# Pairing with a strand edge on an EthD family reductase

An exposed β-strand poses a mixed chemical problem: its backbone offers hydrogen bonds, while its oily side chains need cover. This site on an EthD family reductase from Actinomycetes adds neighbouring helices and charged loops, all facing a 92-residue minibinder. Every structure here is modelled, and every outcome is computed from those models rather than measured.

Target: MSYRVIVGYRQPSDPAAFDEYFRTTHVPITSRMPGIVRMSAGRTESFDGSTPEFYEVAQILFESKDSAVAAVGSPEGQAAAADIGNFADGGFVILFSPEEVSFP

Starting binder: GPRVELLSIEPQGPGRDKLFARFRVTDGDDVIVWKANFVRRDGRPFALPFPLDPDRPPSVSDRVDLTDAEFEAIASSPEAAEEFLRRYLASQ

In silico complex, binder last:
Amino acid sequence: MSYRVIVGYRQPSDPAAFDEYFRTTHVPITSRMPGIVRMSAGRTESFDGSTPEFYEVAQILFESKDSAVAAVGSPEGQAAAADIGNFADGGFVILFSPEEVSFP
Amino acid sequence: GPRVELLSIEPQGPGRDKLFARFRVTDGDDVIVWKANFVRRDGRPFALPFPLDPDRPPSVSDRVDLTDAEFEAIASSPEAAEEFLRRYLASQ
């Protein structure tokens, strides 16, 4: 069963600095983790224009829970965790989620 | 309370303004590895502690503001780093 690691980043103190660092530095670092099937990320919006709880959401898909655990525990996964302090000064949440339903 | 043991604390680049720490947290038979980023940025030190365990509830990292003295103690003393995490866990 495919497995997701989802990161929700809370509002940073400097959104422009967050956007630049995340795209140009953090994403390349996370991309080195073994076993990634797909990664996507984006800033969040509220349909009413209010400030969402999370500023940015990233989603990393793996073929299995075992693959996700191995990636997180790898040297590359540890480097990604260590890099978070360089841009995510508002804090974050990490979710571990099997892909129990998918469509198409 | 749980026993906290610093496993490692490493600088992230030149100088000591960015540190990454790993801790073993033991509560009875329960053992979890916790991680923390300790960052001093524009003269404003803070911490981002979090567990990273897929078998547990969502990993939450709340920013903890630090004084310069607290940051320096964490950077130079394993005991200070462990005490930081013990206090954070007690506040959860």
């Amino acid at each position: 069963m495919s497995y997701r690691v989802i990161v929700g980043y809370r509002q940073p103190s400097d959104p422009a600095a967050f956007d630049e660092y995340f795209r140009t530095t953090h994403v390349p670092i996370t991309s080195r983790m073994p076993g990634i099937v797909r990664m996507s990320a984006g800033r969040t919006e509220s349909f009413d224009g209010s400030t969402p709880e999370f500023y940015e959401v990233a989603q990393i898909l793996f073929e299995s829970k075992d693959s996700a655990v191995a990636a997180v525990g790898s040297p590359e996964g540890q480097a990604a965790a260590a890099d978070i302090g360089n841009f995510a000064d508002g804090g974050f949440v990490i979710l571990f989620s099997p892909e129990e339903v998918s469509f198409p | 309370g749980p026993r906290v043991e610093l496993l490692s604390i490493e600088p992230q680049g030149p100088g000591r303004d960015k540190l990454f720490a790993r801790f073993r947290v033991t509560d009875g038979d329960d053992v979890i590895v916790w991680k923390a980023n300790f960052v001093r940025r524009d003269g404003r030190p803070f911490a981002l502690p979090f567990p990273l365990d897929p078998d547990r509830p969502p990993s939450v990292s709340d920013r903890v503001d630090l004084t310069d003295a607290e940051f320096e103690a964490i950077a130079s003393s394993p005991e200070a780093a462990e005490e930081f995490l013990r206090r954070y866990l007690a506040s959860q």

Each trial mutates the template, meaning the best binder so far.

## The strand and its flanking helices

Q: Can the L48S+P54Q variant out-bind the template?

A: No, it is predicted to fall far short. Binder L48, on a strand, rests against target F92, and loop residue P54 against target V69 and F96. The variant has no reliable pose, perhaps because both hydrophobic contacts turn polar.

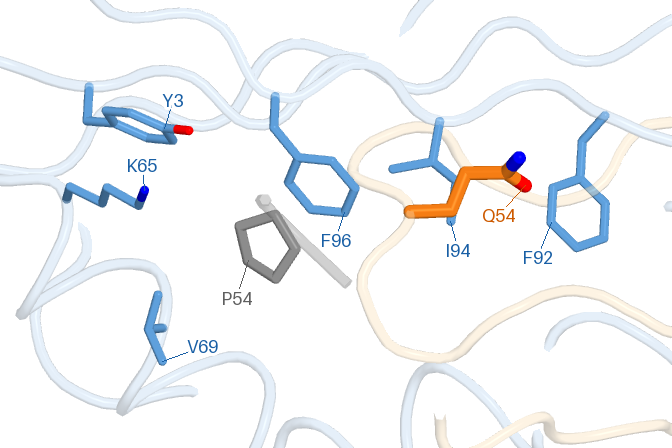
P54Q laid onto the template's pose near target V69 and F96, with the old side chain gray, the new one orange and target residues blue. Throughout, dashed lines are the polar contacts of just the one model drawn; the text counts only contacts that most of the models share.

Q: Is K18E+R22L a gain, a loss or neutral for binding?

A: A large predicted loss. On the binder's second strand, K18 hydrogen-bonds to target N86 and R22 grazes target Q78. Glutamate cannot donate a hydrogen bond as lysine does, but without a trustworthy pose the cause stays open.

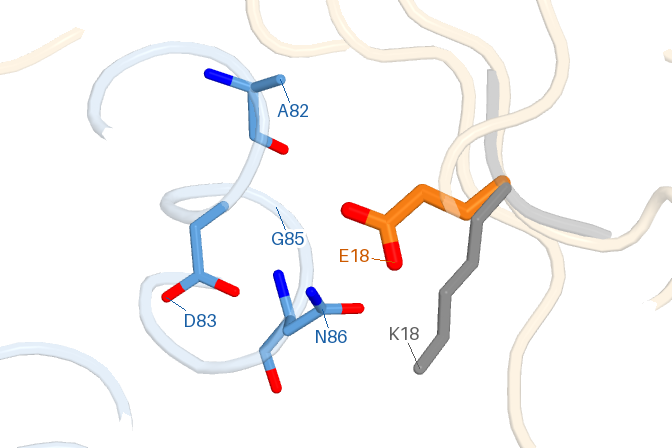
K18E overlaid on the template's pose near target G85 and N86.

Q: Does N37Q+S59K weaken or strengthen binding?

A: It weakens predicted binding sharply. Binder N37 hydrogen-bonds to the backbone of target A81, while S59 pairs backbone to backbone with target I94. Longer side chains may fit poorly here, though no dependable pose emerges to show it.

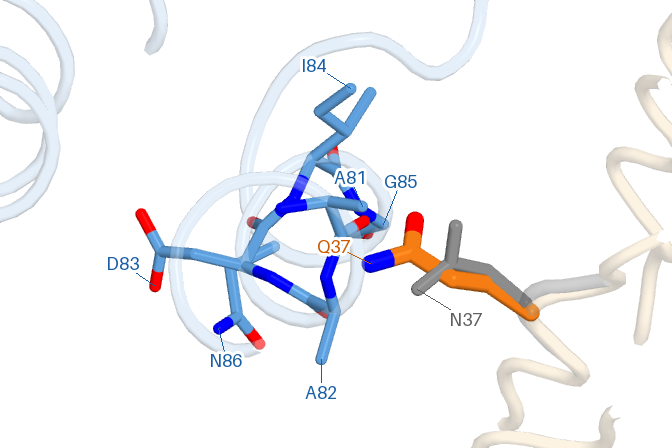
N37Q overlaid on the template's pose near target A81 and G85.

Q: Does F20Y+L52M+S59E disrupt association with the target?

A: Yes, predicted association suffers. Binder Y20 keeps phenylalanine's contacts with target A81 and A82 and adds a hydrogen bond to target Q78. In the binder's loop, M52 touches target I94 as well as V72 and F96. Binder E59 keeps its backbone bond but stops packing against I94, a hydrophobic neighbour that may suit a charge poorly.

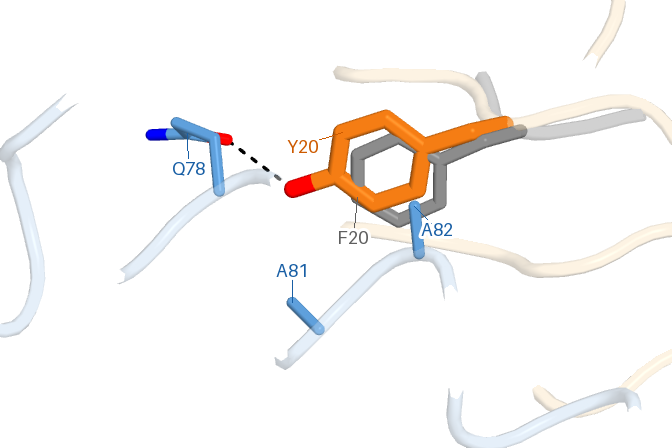
F20Y beside target Q78, A81 and A82.

## The charged contacts and the aromatic patch

Q: Can R41Q+P54E+D55E out-bind the template?

A: No, the prediction is much worse, and the pose is uncertain. In the template, R41 hydrogen-bonds to target N86's backbone and D55 forms a salt bridge with target K65. Binder P54's hydrophobic contact is again replaced by a polar group, one possible cause among three.

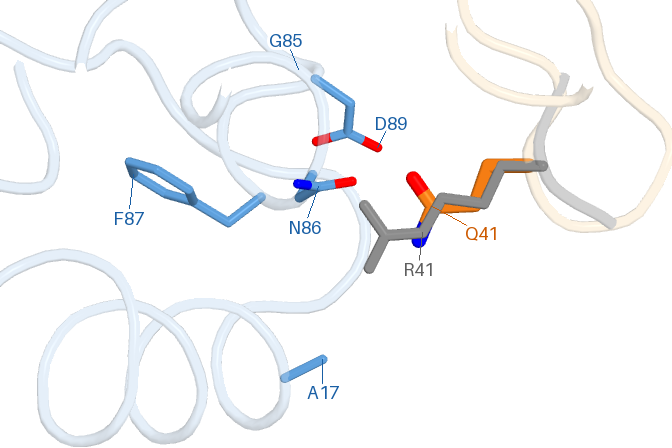
R41Q overlaid on the template's pose near target N86 and D89.

Q: Is K18E+F50I a gain, a loss or neutral?

A: A heavy predicted loss, with no reliable pose. Binder F50 covers target F92 and I94, which the smaller isoleucine may do less well. K18E has now appeared in two losing variants, but never alone.

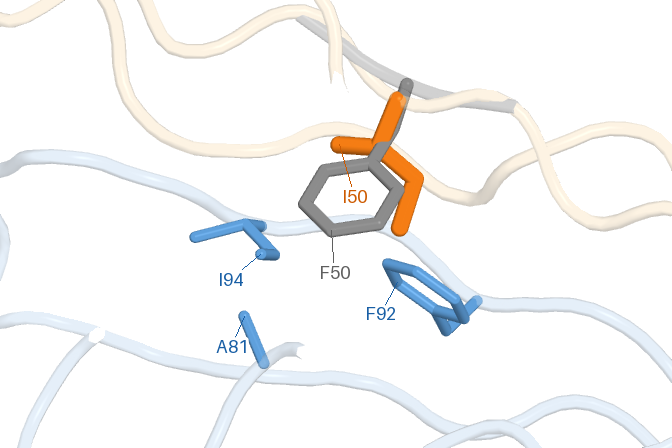
F50I overlaid on the template's pose near target F92 and I94.

Q: Does K18R+L48F+F50W weaken or strengthen binding?

A: Predicted binding weakens greatly. The mutations preserve charge or hydrophobicity but enlarge the binder side chains facing target N86, F92 and I94. Crowding is plausible, although the pose is too uncertain to tell.

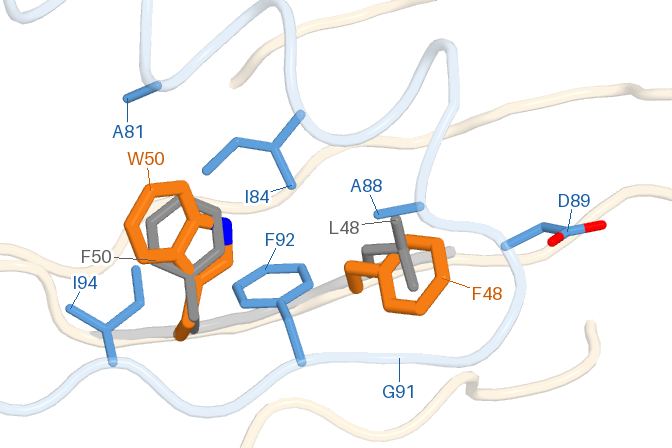
L48F and F50W near target F92 and I94.

## The helix face and the paired strand

Q: Does F20Y+P58R disrupt association?

A: No, it promotes predicted association and becomes the template. Binder Y20 again reaches target Q78 with its hydroxyl. On the pairing strand, R58 retains proline's contact with target L95, while S59 stops packing against target I94. Either mutation could be responsible, but the result suggests that L52M or S59E caused the earlier setback with F20Y.

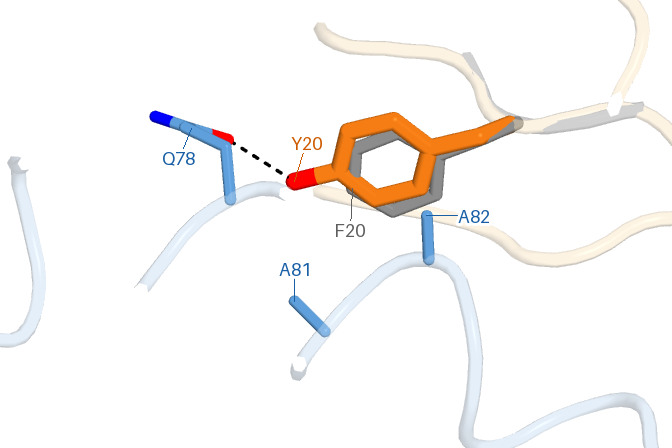
F20Y with target Q78, A81 and A82.

Q: Can R41Q+R58L out-bind the template?

A: No, the prediction is a tie, so the template stays. Binder Q41 hydrogen-bonds to target D89 instead of N86's backbone. Binder L58 still rests on target L95, and S59 regains its packing against I94. Neither arginine appears essential, unless the two effects cancel.

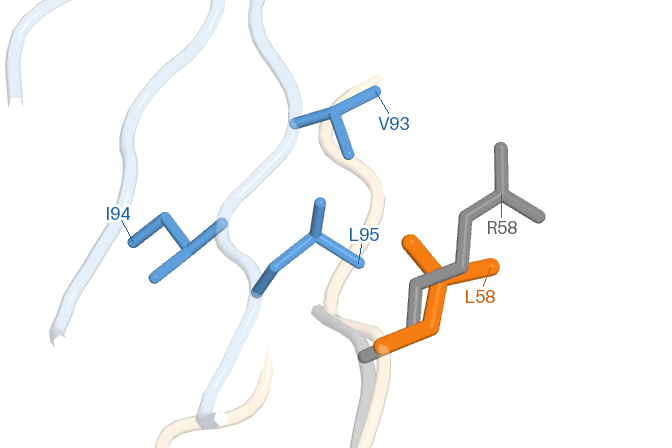
R58L beside target V93, I94 and L95.

Q: Is R3K+N37F+V60D a gain, a loss or neutral?

A: Neutral in the prediction, so it is not kept. Binder position 3 makes no lasting contact either way. F37 trades backbone hydrogen bonds for packing against target A82, I84, G85 and F92, and D60 adds a salt bridge to target R10 while still touching V93. Meanwhile binder Y20 loses its bond to Q78 and K18 its packing on N86, which may offset the additions.

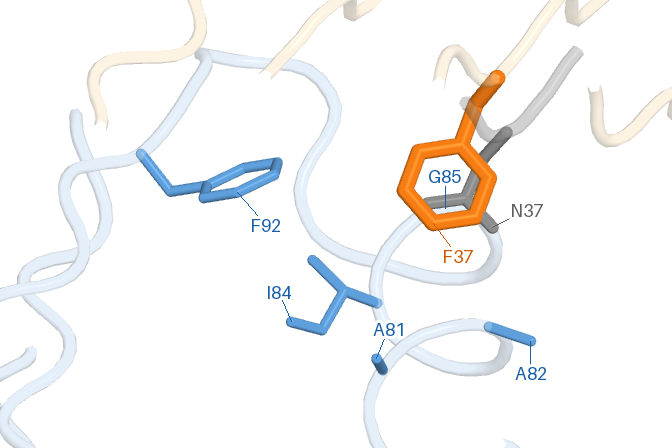
N37F among target A82, I84, G85 and F92.

Q: Does G13A+V60D weaken or strengthen binding?

A: It strengthens predicted binding, and both mutations enter the template. Binder D60 gives up valine's packing on target V93 for a salt bridge with target R10, and P54 picks up target K65. The charge pair is an appealing explanation, but loop residue A13, without a steady contact, might help by stiffening the binder.

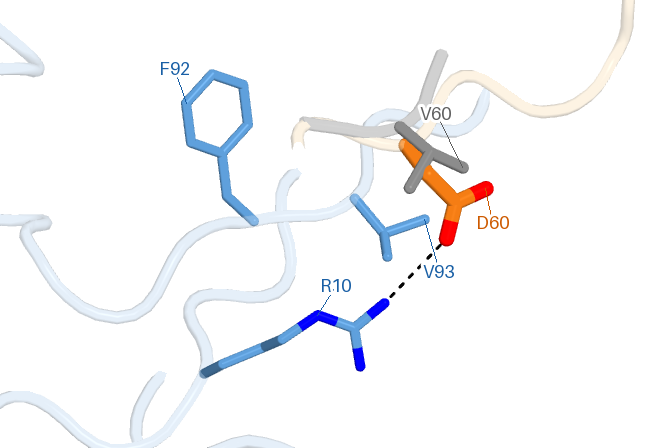
V60D beside target R10, F92 and V93.

Q: Does Y20T+P57W disrupt association?

A: Yes, severely, according to the prediction. Binder T20 keeps target A82 but loses A81 and Q78. In the loop, W57 preserves a backbone bond to target F96 and adds contact with L95, while P54 leaves target K65. Losing either the aromatic ring or proline's rigidity could outweigh the new packing.

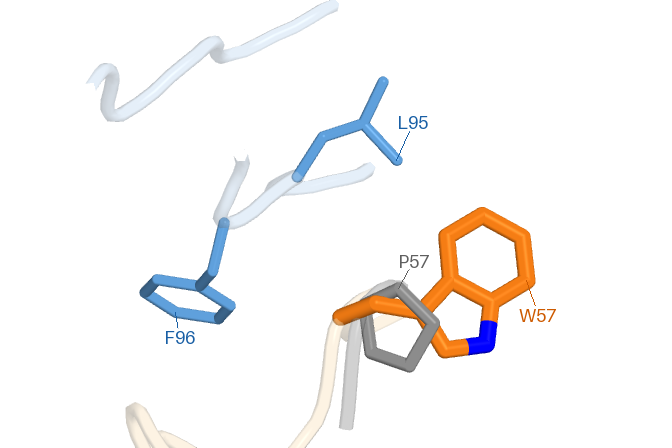
P57W beside target L95 and F96.

Q: Can Y20F+D53Y out-bind the template?

A: No, it is predicted to trail badly. Binder F20 keeps the helix packing but cannot hydrogen-bond to target Q78. Position 53 only brushes target F96 before and after, yet its loop's contacts shift: L52 gains target I94, P54 bonds to target Y3 through the backbone, and D55 loses its salt bridge with K65. The hydroxyl therefore cannot take all the blame with any certainty.

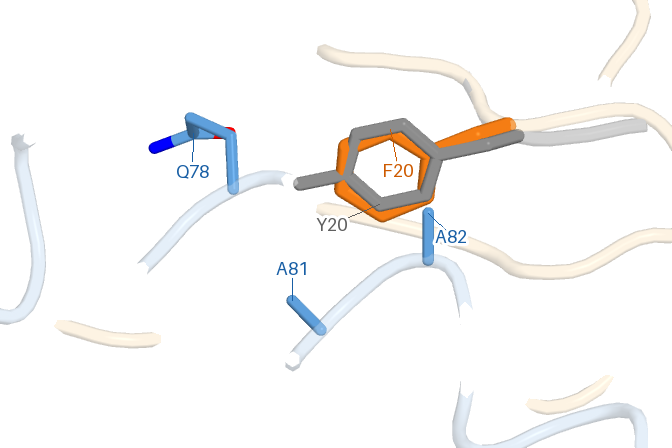
Y20F beside target Q78, A81 and A82.

## The polar loops and the surface between them

Q: Is Y20R+F46R a gain, a loss or neutral?

A: A large predicted loss, without a convincing pose. Binder Y20 lies on the target's helix and F46 against target D89. Arginine might seem a natural partner for that aspartate, but exchanging two rings for flexible charges may sacrifice too much packing.

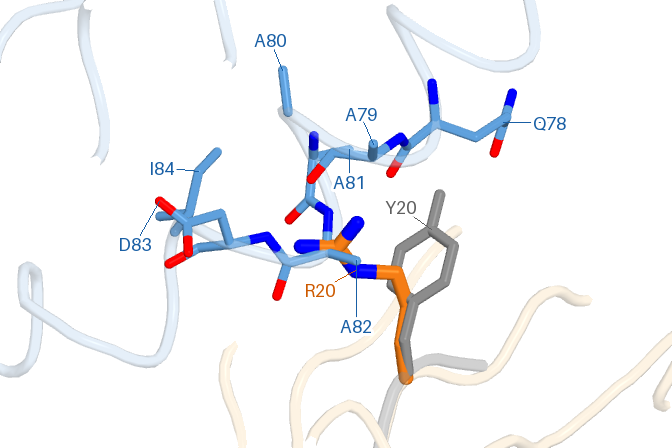
Y20R overlaid on the template's pose near target Q78, A81 and A82.

Q: Does F50H+D62S weaken or strengthen binding?

A: Predicted binding is much weaker, and no pose is reliable. Binder D62 only skims target R10 in this template, so suspicion falls on the smaller, more polar histidine facing target F92 and I94.

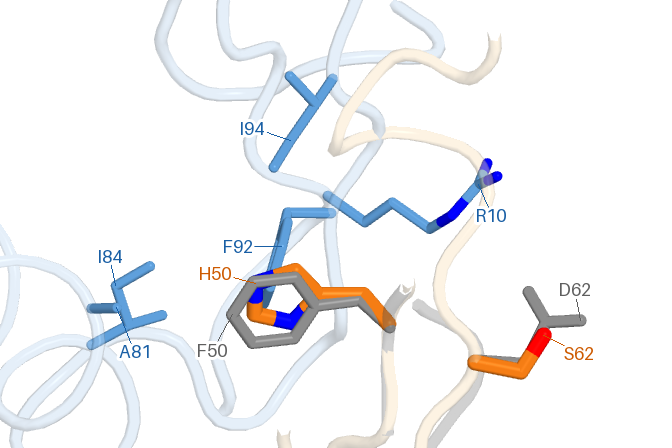
F50H+D62S overlaid on the template's pose near target R10, F92 and I94.

Q: Does N37F+R56E+D62R disrupt association?

A: No, predicted association improves, and all three mutations are kept. Binder F37 again swaps backbone hydrogen bonding for packing on target A82, I84, G85 and F92, while E56, like the arginine before it, hardly reaches target F96. Binder R62 packs against target R10 despite their like charges. Binder R41 gains a salt bridge with target D89, and Y20 loses its bond to Q78. Since N37F also featured in a tie, the gain cannot be assigned to it alone.

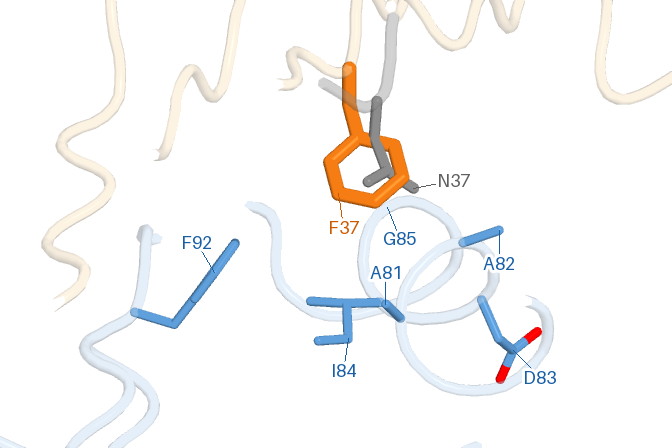
N37F with target A81, A82, I84, G85 and F92.

## What this target wants

The best design carries G13A+F20Y+N37F+R56E+P58R+V60D+D62R. It is predicted to bind far better than the start, with a confidently modelled interface.

Final binder: GPRVELLSIEPQAPGRDKLYARFRVTDGDDVIVWKAFFVRRDGRPFALPFPLDPDEPRSDSRRVDLTDAEFEAIASSPEAAEEFLRRYLASQ

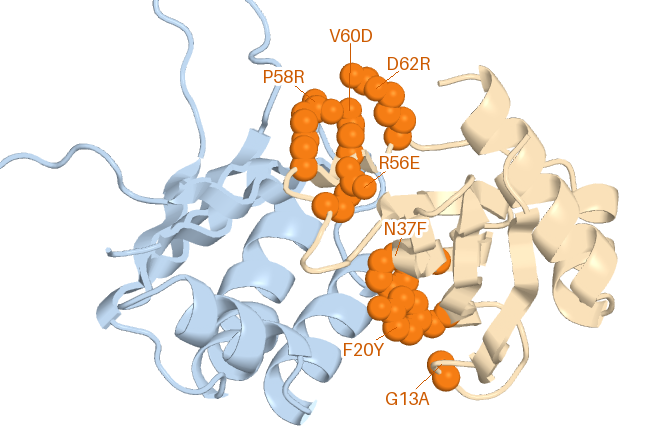
The final complex, with the target pale blue, the binder pale orange and side chains changed from the start as orange spheres.

The predictions favor a paired strand, with binder P57, S59 and S61 bonding through their backbones to target F96, I94 and F92. Beside it, they favor hydrophobic cover: binder F37, L48 and F50 on target F92, L52 on F96, and P54 on V69. An aromatic residue at binder position 20 suits the helix at target A82, although its bond to Q78 is dispensable.

Around the rim, the favored design pairs binder D60 with target R10, R41 and R63 with target D89, and K18 with target N86. Binder position 58 appears to accept either arginine or leucine against target L95.

The predictions disfavor variants that resize binder positions 48 and 50, make 48, 50 or 54 polar, put a long charged side chain at 59, replace K18, or remove the ring at 20. Every trial combines mutations, so these are patterns to test one position at a time.